The target is an HTH araC/xylS-type domain-containing protein from Hyphomicrobiales.

Target sequence: MIEQASAGTSLQAARRLIEANVPEPDLGPEFLCQRLGMSRAKLYRLFEPIGGVGAYIQQRRLTRAYHALTDPAQAHLYVGIIATRCGFGSASVFSRAFRQAFGLSPTDLRATHHHPDADNTNHADDNAFTSMRRQLLGMGAGRG

Starting nanobody, numbered sequentially along the chain: EVQLVESGGGLVQAGGSLRLSCVASGITLSNFGMAWYRQPPGNERDWVATINIYNTYYADSVKGRFTVSRDNAKNTLYLQMNSLEPEDTATYYCWDVWNQIWGQGTLVTVSS

In silico complex, binder last:
Amino acid sequence: MIEQASAGTSLQAARRLIEANVPEPDLGPEFLCQRLGMSRAKLYRLFEPIGGVGAYIQQRRLTRAYHALTDPAQAHLYVGIIATRCGFGSASVFSRAFRQAFGLSPTDLRATHHHPDADNTNHADDNAFTSMRRQLLGMGAGRG
Amino acid sequence: EVQLVESGGGLVQAGGSLRLSCVASGITLSNFGMAWYRQPPGNERDWVATINIYNTYYADSVKGRFTVSRDNAKNTLYLQMNSLEPEDTATYYCWDVWNQIWGQGTLVTVSS
């Protein structure tokens, strides 16, 4: 059925630019205004029907984080690394926003979606060690 | 499973008031946004109002006359419509911004 209420070409262009730049910590109203050639007032009005541009950017970042936290291939990454790859500047800001959006903490979501290796505390050090080694080997890979 | 069901529409005289309700089932009302849209007869859907946990937003044509609100305990979104005009005649829909789910609509007719 239905569809969406997406409006004009300007909104579509802004949404595409946001999606392409979710990992960038500088993504925000100024970034968008510069790249799209529009005023802040126009940008803010453009996003009012979908909850405001700030909330929209946060929604896109949180959605990527949700998928990363539930991806078995990323189960070894610290939550803070996932937050940084999704454009969050602070793990505490990320955790609070995530809980507001999804009703549980990032750590709890990961625990419910991955095999419970959590009853074996000897392997927690292995996850941290693996994550550190991957970061060192991936220096120069983009954060996303 | 997931449903949004609007109610409270009807026939009202110009200058009158109505309160629309949208009850969500199978899902909690979205903290990132719930919206009201309306579709006048023979026209496209137009945005009316949006509420999230941070802010409320209104289309210029309804600002000052309409108020969007939510009652989390009842999992219900409201639209209080005051000072109704014939141009407000439309089917009113609620929309979950995050999950992109529409309700079935409730008809509001404003007569002069």

Every structure and effect on binding described here was computed, not measured.

## F32G, Y57E and Y58V

The first variant replaced three aromatic residues on the binder. F32, in CDR1, had rested against target Q59, L62 and A101. In CDR2, Y57 had covered target E48, G51 and G52, while Y58 only grazed E48.

Were the binder to take on these replacements, the predicted result would be a large loss of binding. No reliable pose emerged, and the starting sequence remained the working design. Removing two well-packed rings probably hurt, as might placing an acid beside target E48.

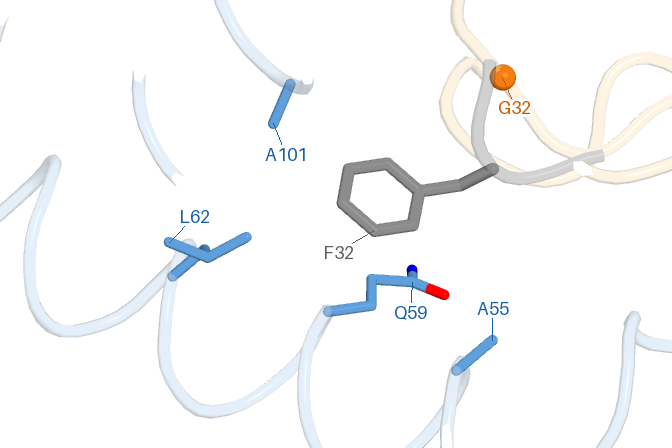
F32G overlaid on the earlier pose near target Q59, L62 and A101, with the old side chain gray, the new one orange and target residues blue. Throughout, dashed lines are the polar contacts of just the one model drawn; the text goes by what most predictions agree on, which may be fewer bonds.

## T28F and N31I

Both replacements made CDR1 more hydrophobic. T28 had no stable contact, and N31 hydrogen-bonded to the backbone of target Q100.

The modelled verdict was a probable improvement, and this became the working design. I31 packed against target Q100 and A101, while F28 had no consistent partner. As the pose shifted, binder Y54 traded its packing on target A55 for a hydrogen bond to target Q100. Burying nonpolar surface may have outweighed N31's lost bond.

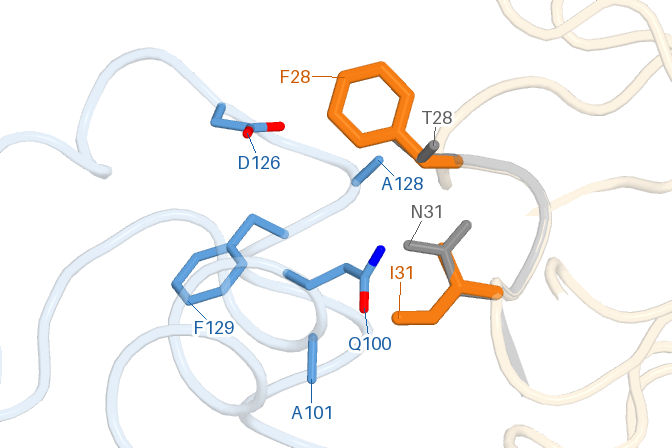
T28F and N31I near target Q100, A101, A128 and F129, with the old binder overlaid on the new pose.

## N52L and N99G

N52, in CDR2, had hydrogen-bonded to the backbone of target G51. N99, in CDR3, had no lasting partner.

The predicted effect on binding was strongly unfavorable, and the pair was dropped. The model could not place the binder confidently. Leucine cannot make N52's side-chain hydrogen bond, and glycine may have loosened CDR3.

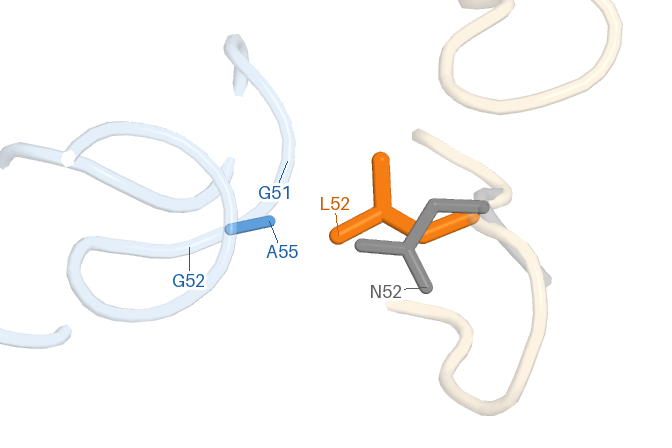
N52L overlaid on the earlier pose near target G51, G52 and A55.

## G26L and N99F

This variant put hydrophobic side chains at two loop positions that had no regular contact with the target.

With both in place, binding was expected to weaken, so neither was kept. L26 found no partner, but F99 packed on target M132 and Q135. The pose moved, bringing binder W98 against target F102 and breaking Y54's bond to target Q100. The contacts alone do not explain the loss.

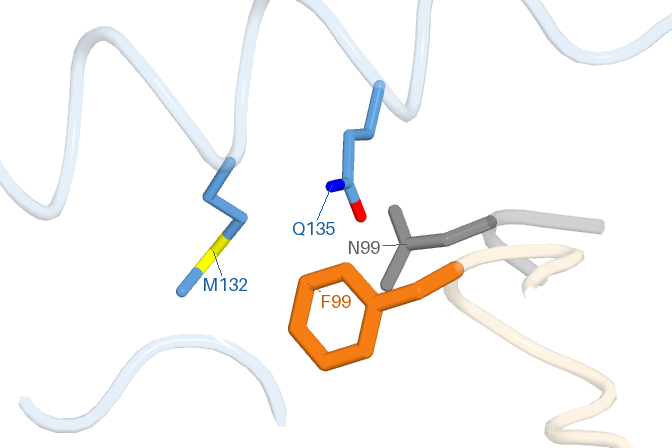
N99F beside target M132 and Q135.

## G26Y and Y54D

G26 had made no stable contact, while Y54, in CDR2, hydrogen-bonded to target Q100.

The prediction was a probable wash, and the working design stayed. Neither new residue engaged the target consistently, but a shift in pose again put binder W98 against target F102. That may have offset the missing bond, or the bond may have been worth little.

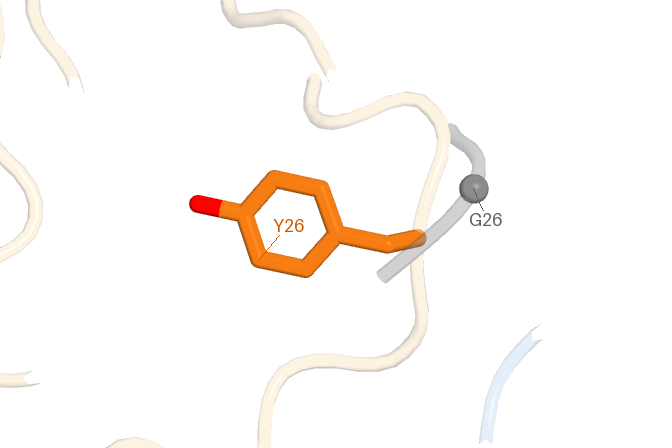
G26Y, with no target residue close enough to draw.

## I27L, F32L and T50N

In CDR1, I27 had no settled contact, and F32 sat on target Q59, L62 and A101. In CDR2, T50 both packed against target P49 and hydrogen-bonded to its backbone.

The computed call was strongly unfavorable, and the variant was discarded. No dependable pose was found. Leucine may have filled F32's site poorly, and the more polar asparagine may have been a poor match for the proline ring.

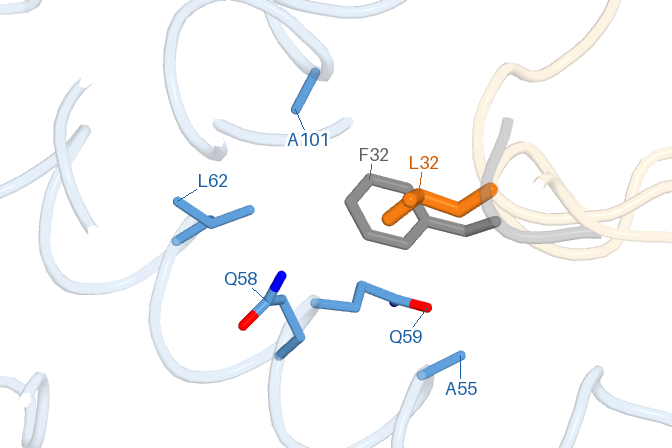
F32L overlaid on the earlier pose near target Q59, L62 and A101.

## I53V and Y57R

These CDR2 replacements shortened I53, which lay against target Q100, and put a positive charge in place of Y57, which covered target E48, G51 and G52.

Adopting them was predicted to cost a great deal of binding, so the working design stood. The pose became uncertain. Arginine might seem a natural partner for E48, but glycines leave backbone exposed, and a flat ring probably suited that surface better.

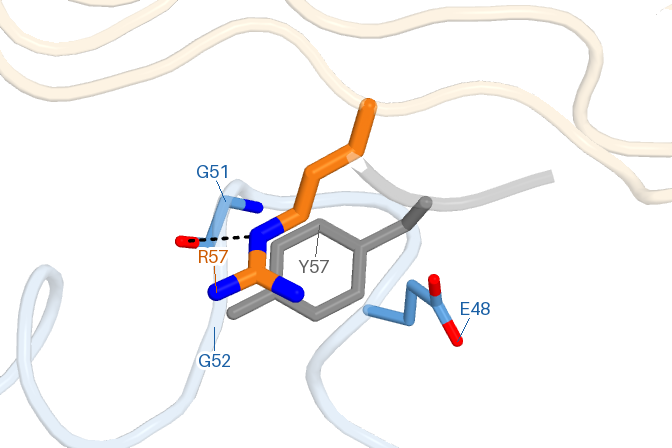
Y57R beside target E48, G51 and G52.

## T50S and Y57D

T50 lost the methyl group from a side chain that packed on and bonded to target P49. Y57, over target E48, G51 and G52, became a short acid.

The forecast was a probable severe impairment, with no credible pose, and both were left behind. Serine kept the hydroxyl but offered less packing surface, while aspartate removed the ring and may have repelled E48.

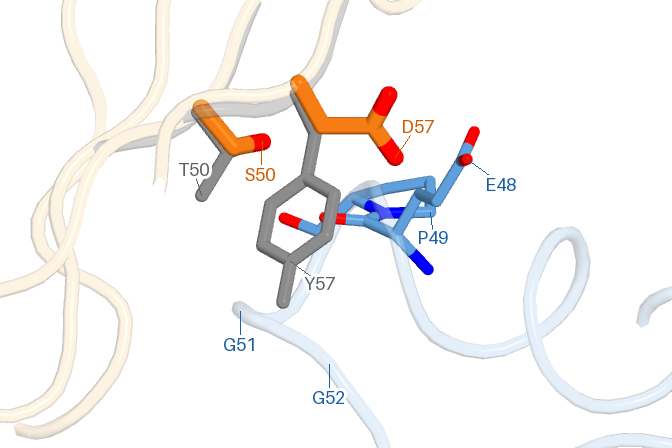
Y57D and T50S overlaid on the earlier pose near target E48, P49, G51 and G52.

## F32L and A35Y

This CDR1 variant shrank F32, on target Q59, L62 and A101, and enlarged A35, which only brushed target P49.

The modelled effect was sharply unfavorable, and the working design was unchanged. No trustworthy pose came out. Tyrosine may have crowded P49 or the binder's own neighboring residues, although the loss of F32 could also account for the result.

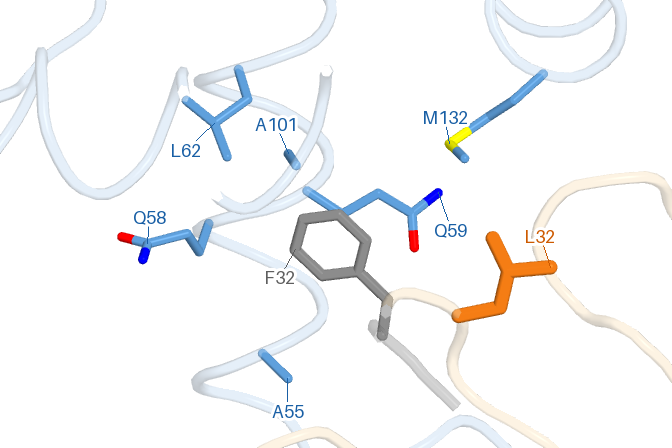
F32L overlaid on the earlier pose near target Q59, L62, A101 and M132.

## N99T and Q100E

Both replacements were in CDR3, where N99 had no stable partner and the binder's own Q100 just reached target R15.

With this pair, the predicted result was improved binding, and it became the working design. E100 formed a salt bridge with target R15, and T99 packed on target Q135. Binder W98 gained a hydrogen bond to target T63, and both F32 and Y54 settled against target A55, though Y54 lost its bond to target Q100. Pairing opposite charges was a plausible source of the gain, but it was not tested alone.

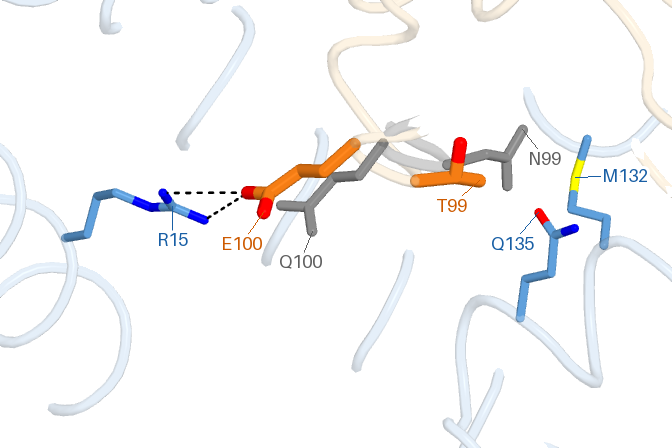
N99T and Q100E beside target R15, M132 and Q135.

## F28W and T50N

By now binder F28 lay against target A128 and F129. T50 still packed on target P49 and bonded to its backbone.

The model indicated a probable large impairment, and neither replacement was retained. N50 preserved the hydrogen bond but not the packing, and W28 had no stable contact. The pose shifted, separating binder I31 from target Q100, F32 from target A55, and W98 from target T63. The bulkier ring may not have fitted, and threonine's shape may have mattered alongside its bond.

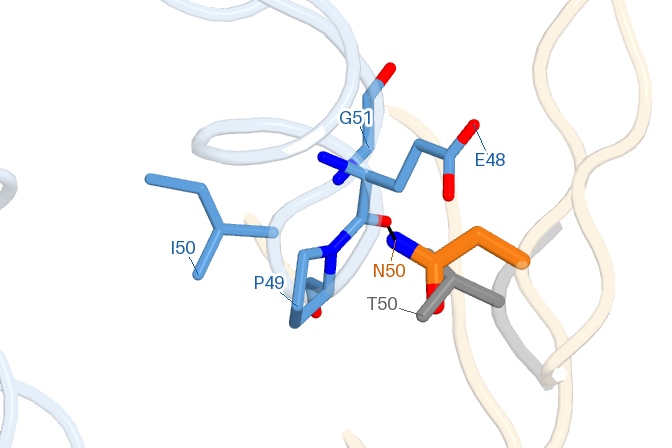
T50N beside target E48, P49, I50 and G51.

## A35D and E100Q

Binder A35, at the edge of target P49, became an acid, while E100, salt-bridged to target R15, returned to glutamine.

The predicted call was heavily unfavorable, so the variant was set aside. It had no reliable pose. Earlier designs had docked with glutamine here, which suggests that a partly buried charge at 35 added to the cost of losing the salt bridge.

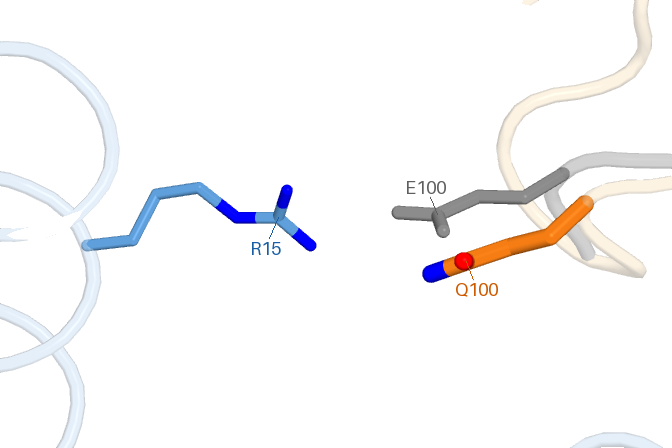
E100Q overlaid on the earlier pose near target R15.

## V97Y and W98V

These replacements reversed the small and large side chains in CDR3. V97 had touched target I50. W98 had packed among target Q59, A101, F102, M132 and L136 and hydrogen-bonded to T63.

Making both was expected to weaken binding greatly, and the working design stayed. The binder could not be placed with confidence. Valine offers neither tryptophan's broad surface nor its hydrogen-bond donor, and a ring next door apparently could not compensate.

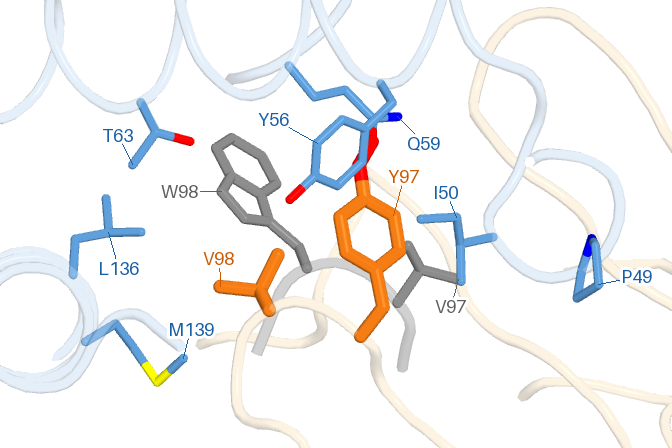
W98V and V97Y near target I50, Q59, T63 and L136.

## I27V and Y54P

At this stage binder I27 packed on target M132. Y54 lay against target A55 and hydrogen-bonded to Q58.

The computed outlook was a probable major impairment, and the pair was rejected. V27 still reached M132, but P54 made no lasting contact. Binder N52 gained packing on target G51, while F28 left target A128 and F32 left A55 and Q58. Since aspartate at 54 had been tolerated in an earlier variant, proline's backbone constraint may have mattered beyond the missing ring.

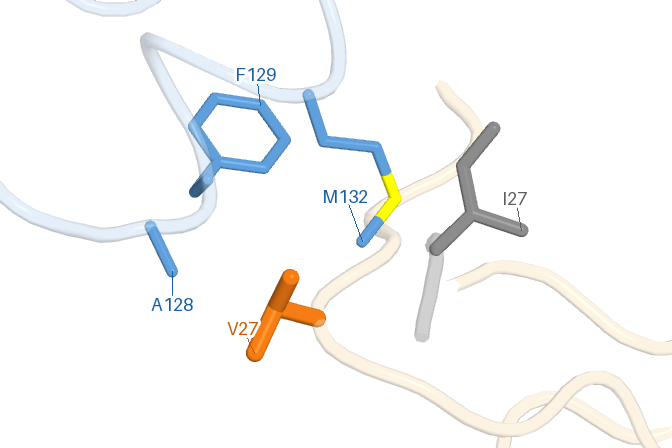
I27V near target A128, F129 and M132, with the old binder overlaid on the new pose.

## I31V and F32L

Two CDR1 side chains became smaller. I31 had touched target Q100 and A101, and F32 had spanned target A55, Q58, Q59, L62 and A101.

The predicted effect was unfavorable, and neither replacement was carried forward. V31 kept the same partners, whereas L32 held only Q59. That pointed to the lost ring as the likelier cause.

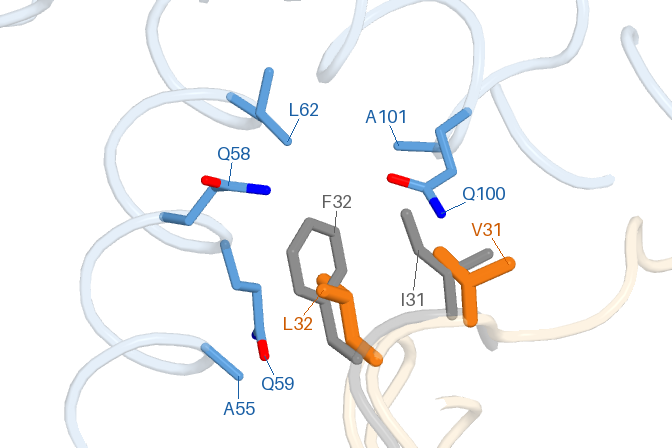
F32L and I31V near target Q59, L62, Q100 and A101.

## I27V, S30G and Y58E

Binder I27 had packed on target M132, while S30 in CDR1 and Y58 in CDR2 had no stable contacts.

With all three, binding was predicted to improve, making this the working design. V27 only grazed target A128, and neither G30 nor E58 engaged the target consistently. Binder F28 and F32 both gained packing on target F102, although I31 left target Q100 and F32 left A55 and Q58. Smaller neighbors may have let the two rings settle differently, but no single replacement could be credited.

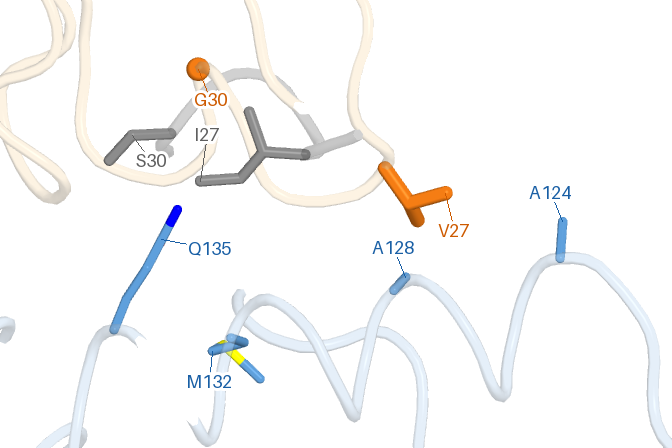
I27V and S30G near target A128, M132 and Q135.

## Y57E, T99S and E100D

Binder Y57 still covered target E48, G51 and G52. T99 no longer had a regular partner, and E100 paired with target R15.

The prediction was a probable steep loss, without a convincing pose, and the variant was dropped. The Y57 ring had again given way to an acid near E48, and the shorter aspartate may have struggled to reach R15.

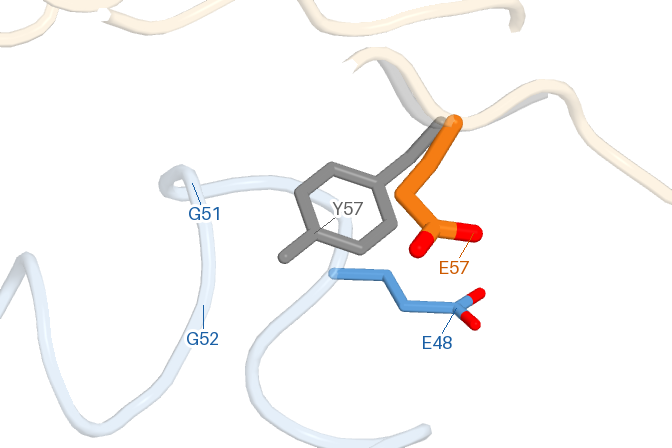
Y57E overlaid on the earlier pose near target E48, G51 and G52.

## N52S and Y54S

Two CDR2 residues became serine. N52 had hydrogen-bonded to the backbone of target G51, and Y54 had packed on target A55.

The modelled call was strongly unfavorable, and the working design stood. S52 touched G51 without the hydrogen bond, S54 had no stable contact, and binder I53 lost its packing on target Q100. Serine was probably too short to replace the asparagine's bond.

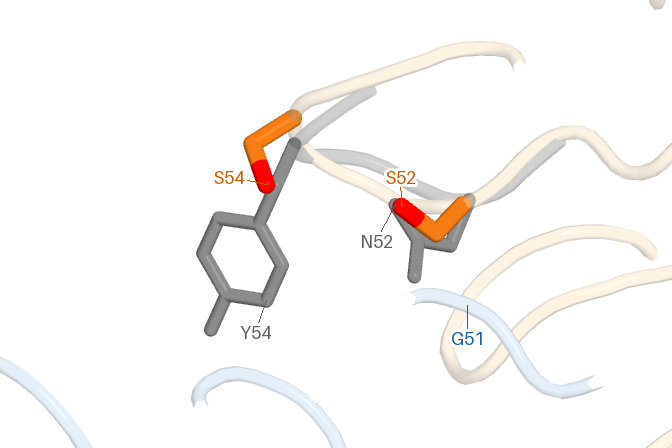
N52S and Y54S near target G51, with the old binder overlaid on the new pose.

## What the target wants

The best design carried I27V, T28F, S30G, N31I, Y58E, N99T and Q100E. It had a confidently modelled interface and was predicted to bind far better than the start.

Final sequence: EVQLVESGGGLVQAGGSLRLSCVASGVFLGIFGMAWYRQPPGNERDWVATINIYNTYEADSVKGRFTVSRDNAKNTLYLQMNSLEPEDTATYYCWDVWTEIWGQGTLVTVSS

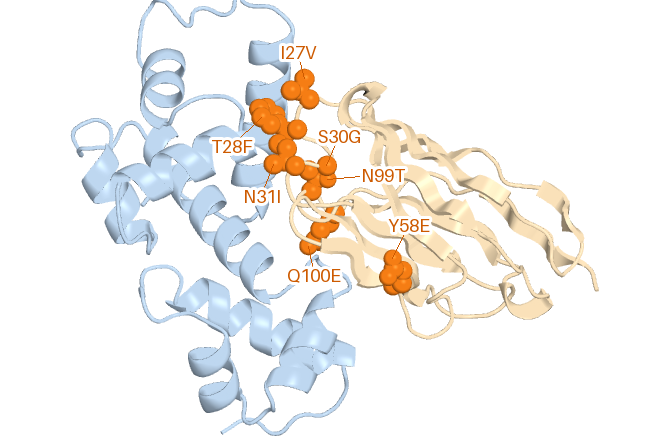
The final complex, with the target pale blue, the binder pale orange and side chains that differ from the start as orange spheres.

The predictions favored aromatic side chains around target F102. Binder F28 packed there and on M132, F32 also covered Q59, L62 and A101, and W98 also reached Q59 and L136 while bonding to T63.

Along the target's E48 to G52 stretch, they favored close packing and backbone hydrogen bonds. Binder T50 and N52 supplied the bonds, Y57 lay over E48 and the glycines, W47 met E48 and P49, and W95 and V97 met I50. Nearby, binder I53 touched target Q100 and Y54 touched A55, though Y54 seemed more negotiable. Acids suited the target's arginines, with binder E100 pairing with R15 and framework D60 with R45.

The predictions argued against shrinking F32 or W98, putting either charge at 57, replacing T50 or N52, adding bulk or charge at 35, and placing proline at 54. Every variant combined replacements, so these preferences remain inferences. The predicted gains all came from changing peripheral positions while keeping that aromatic and hydrogen-bonding core.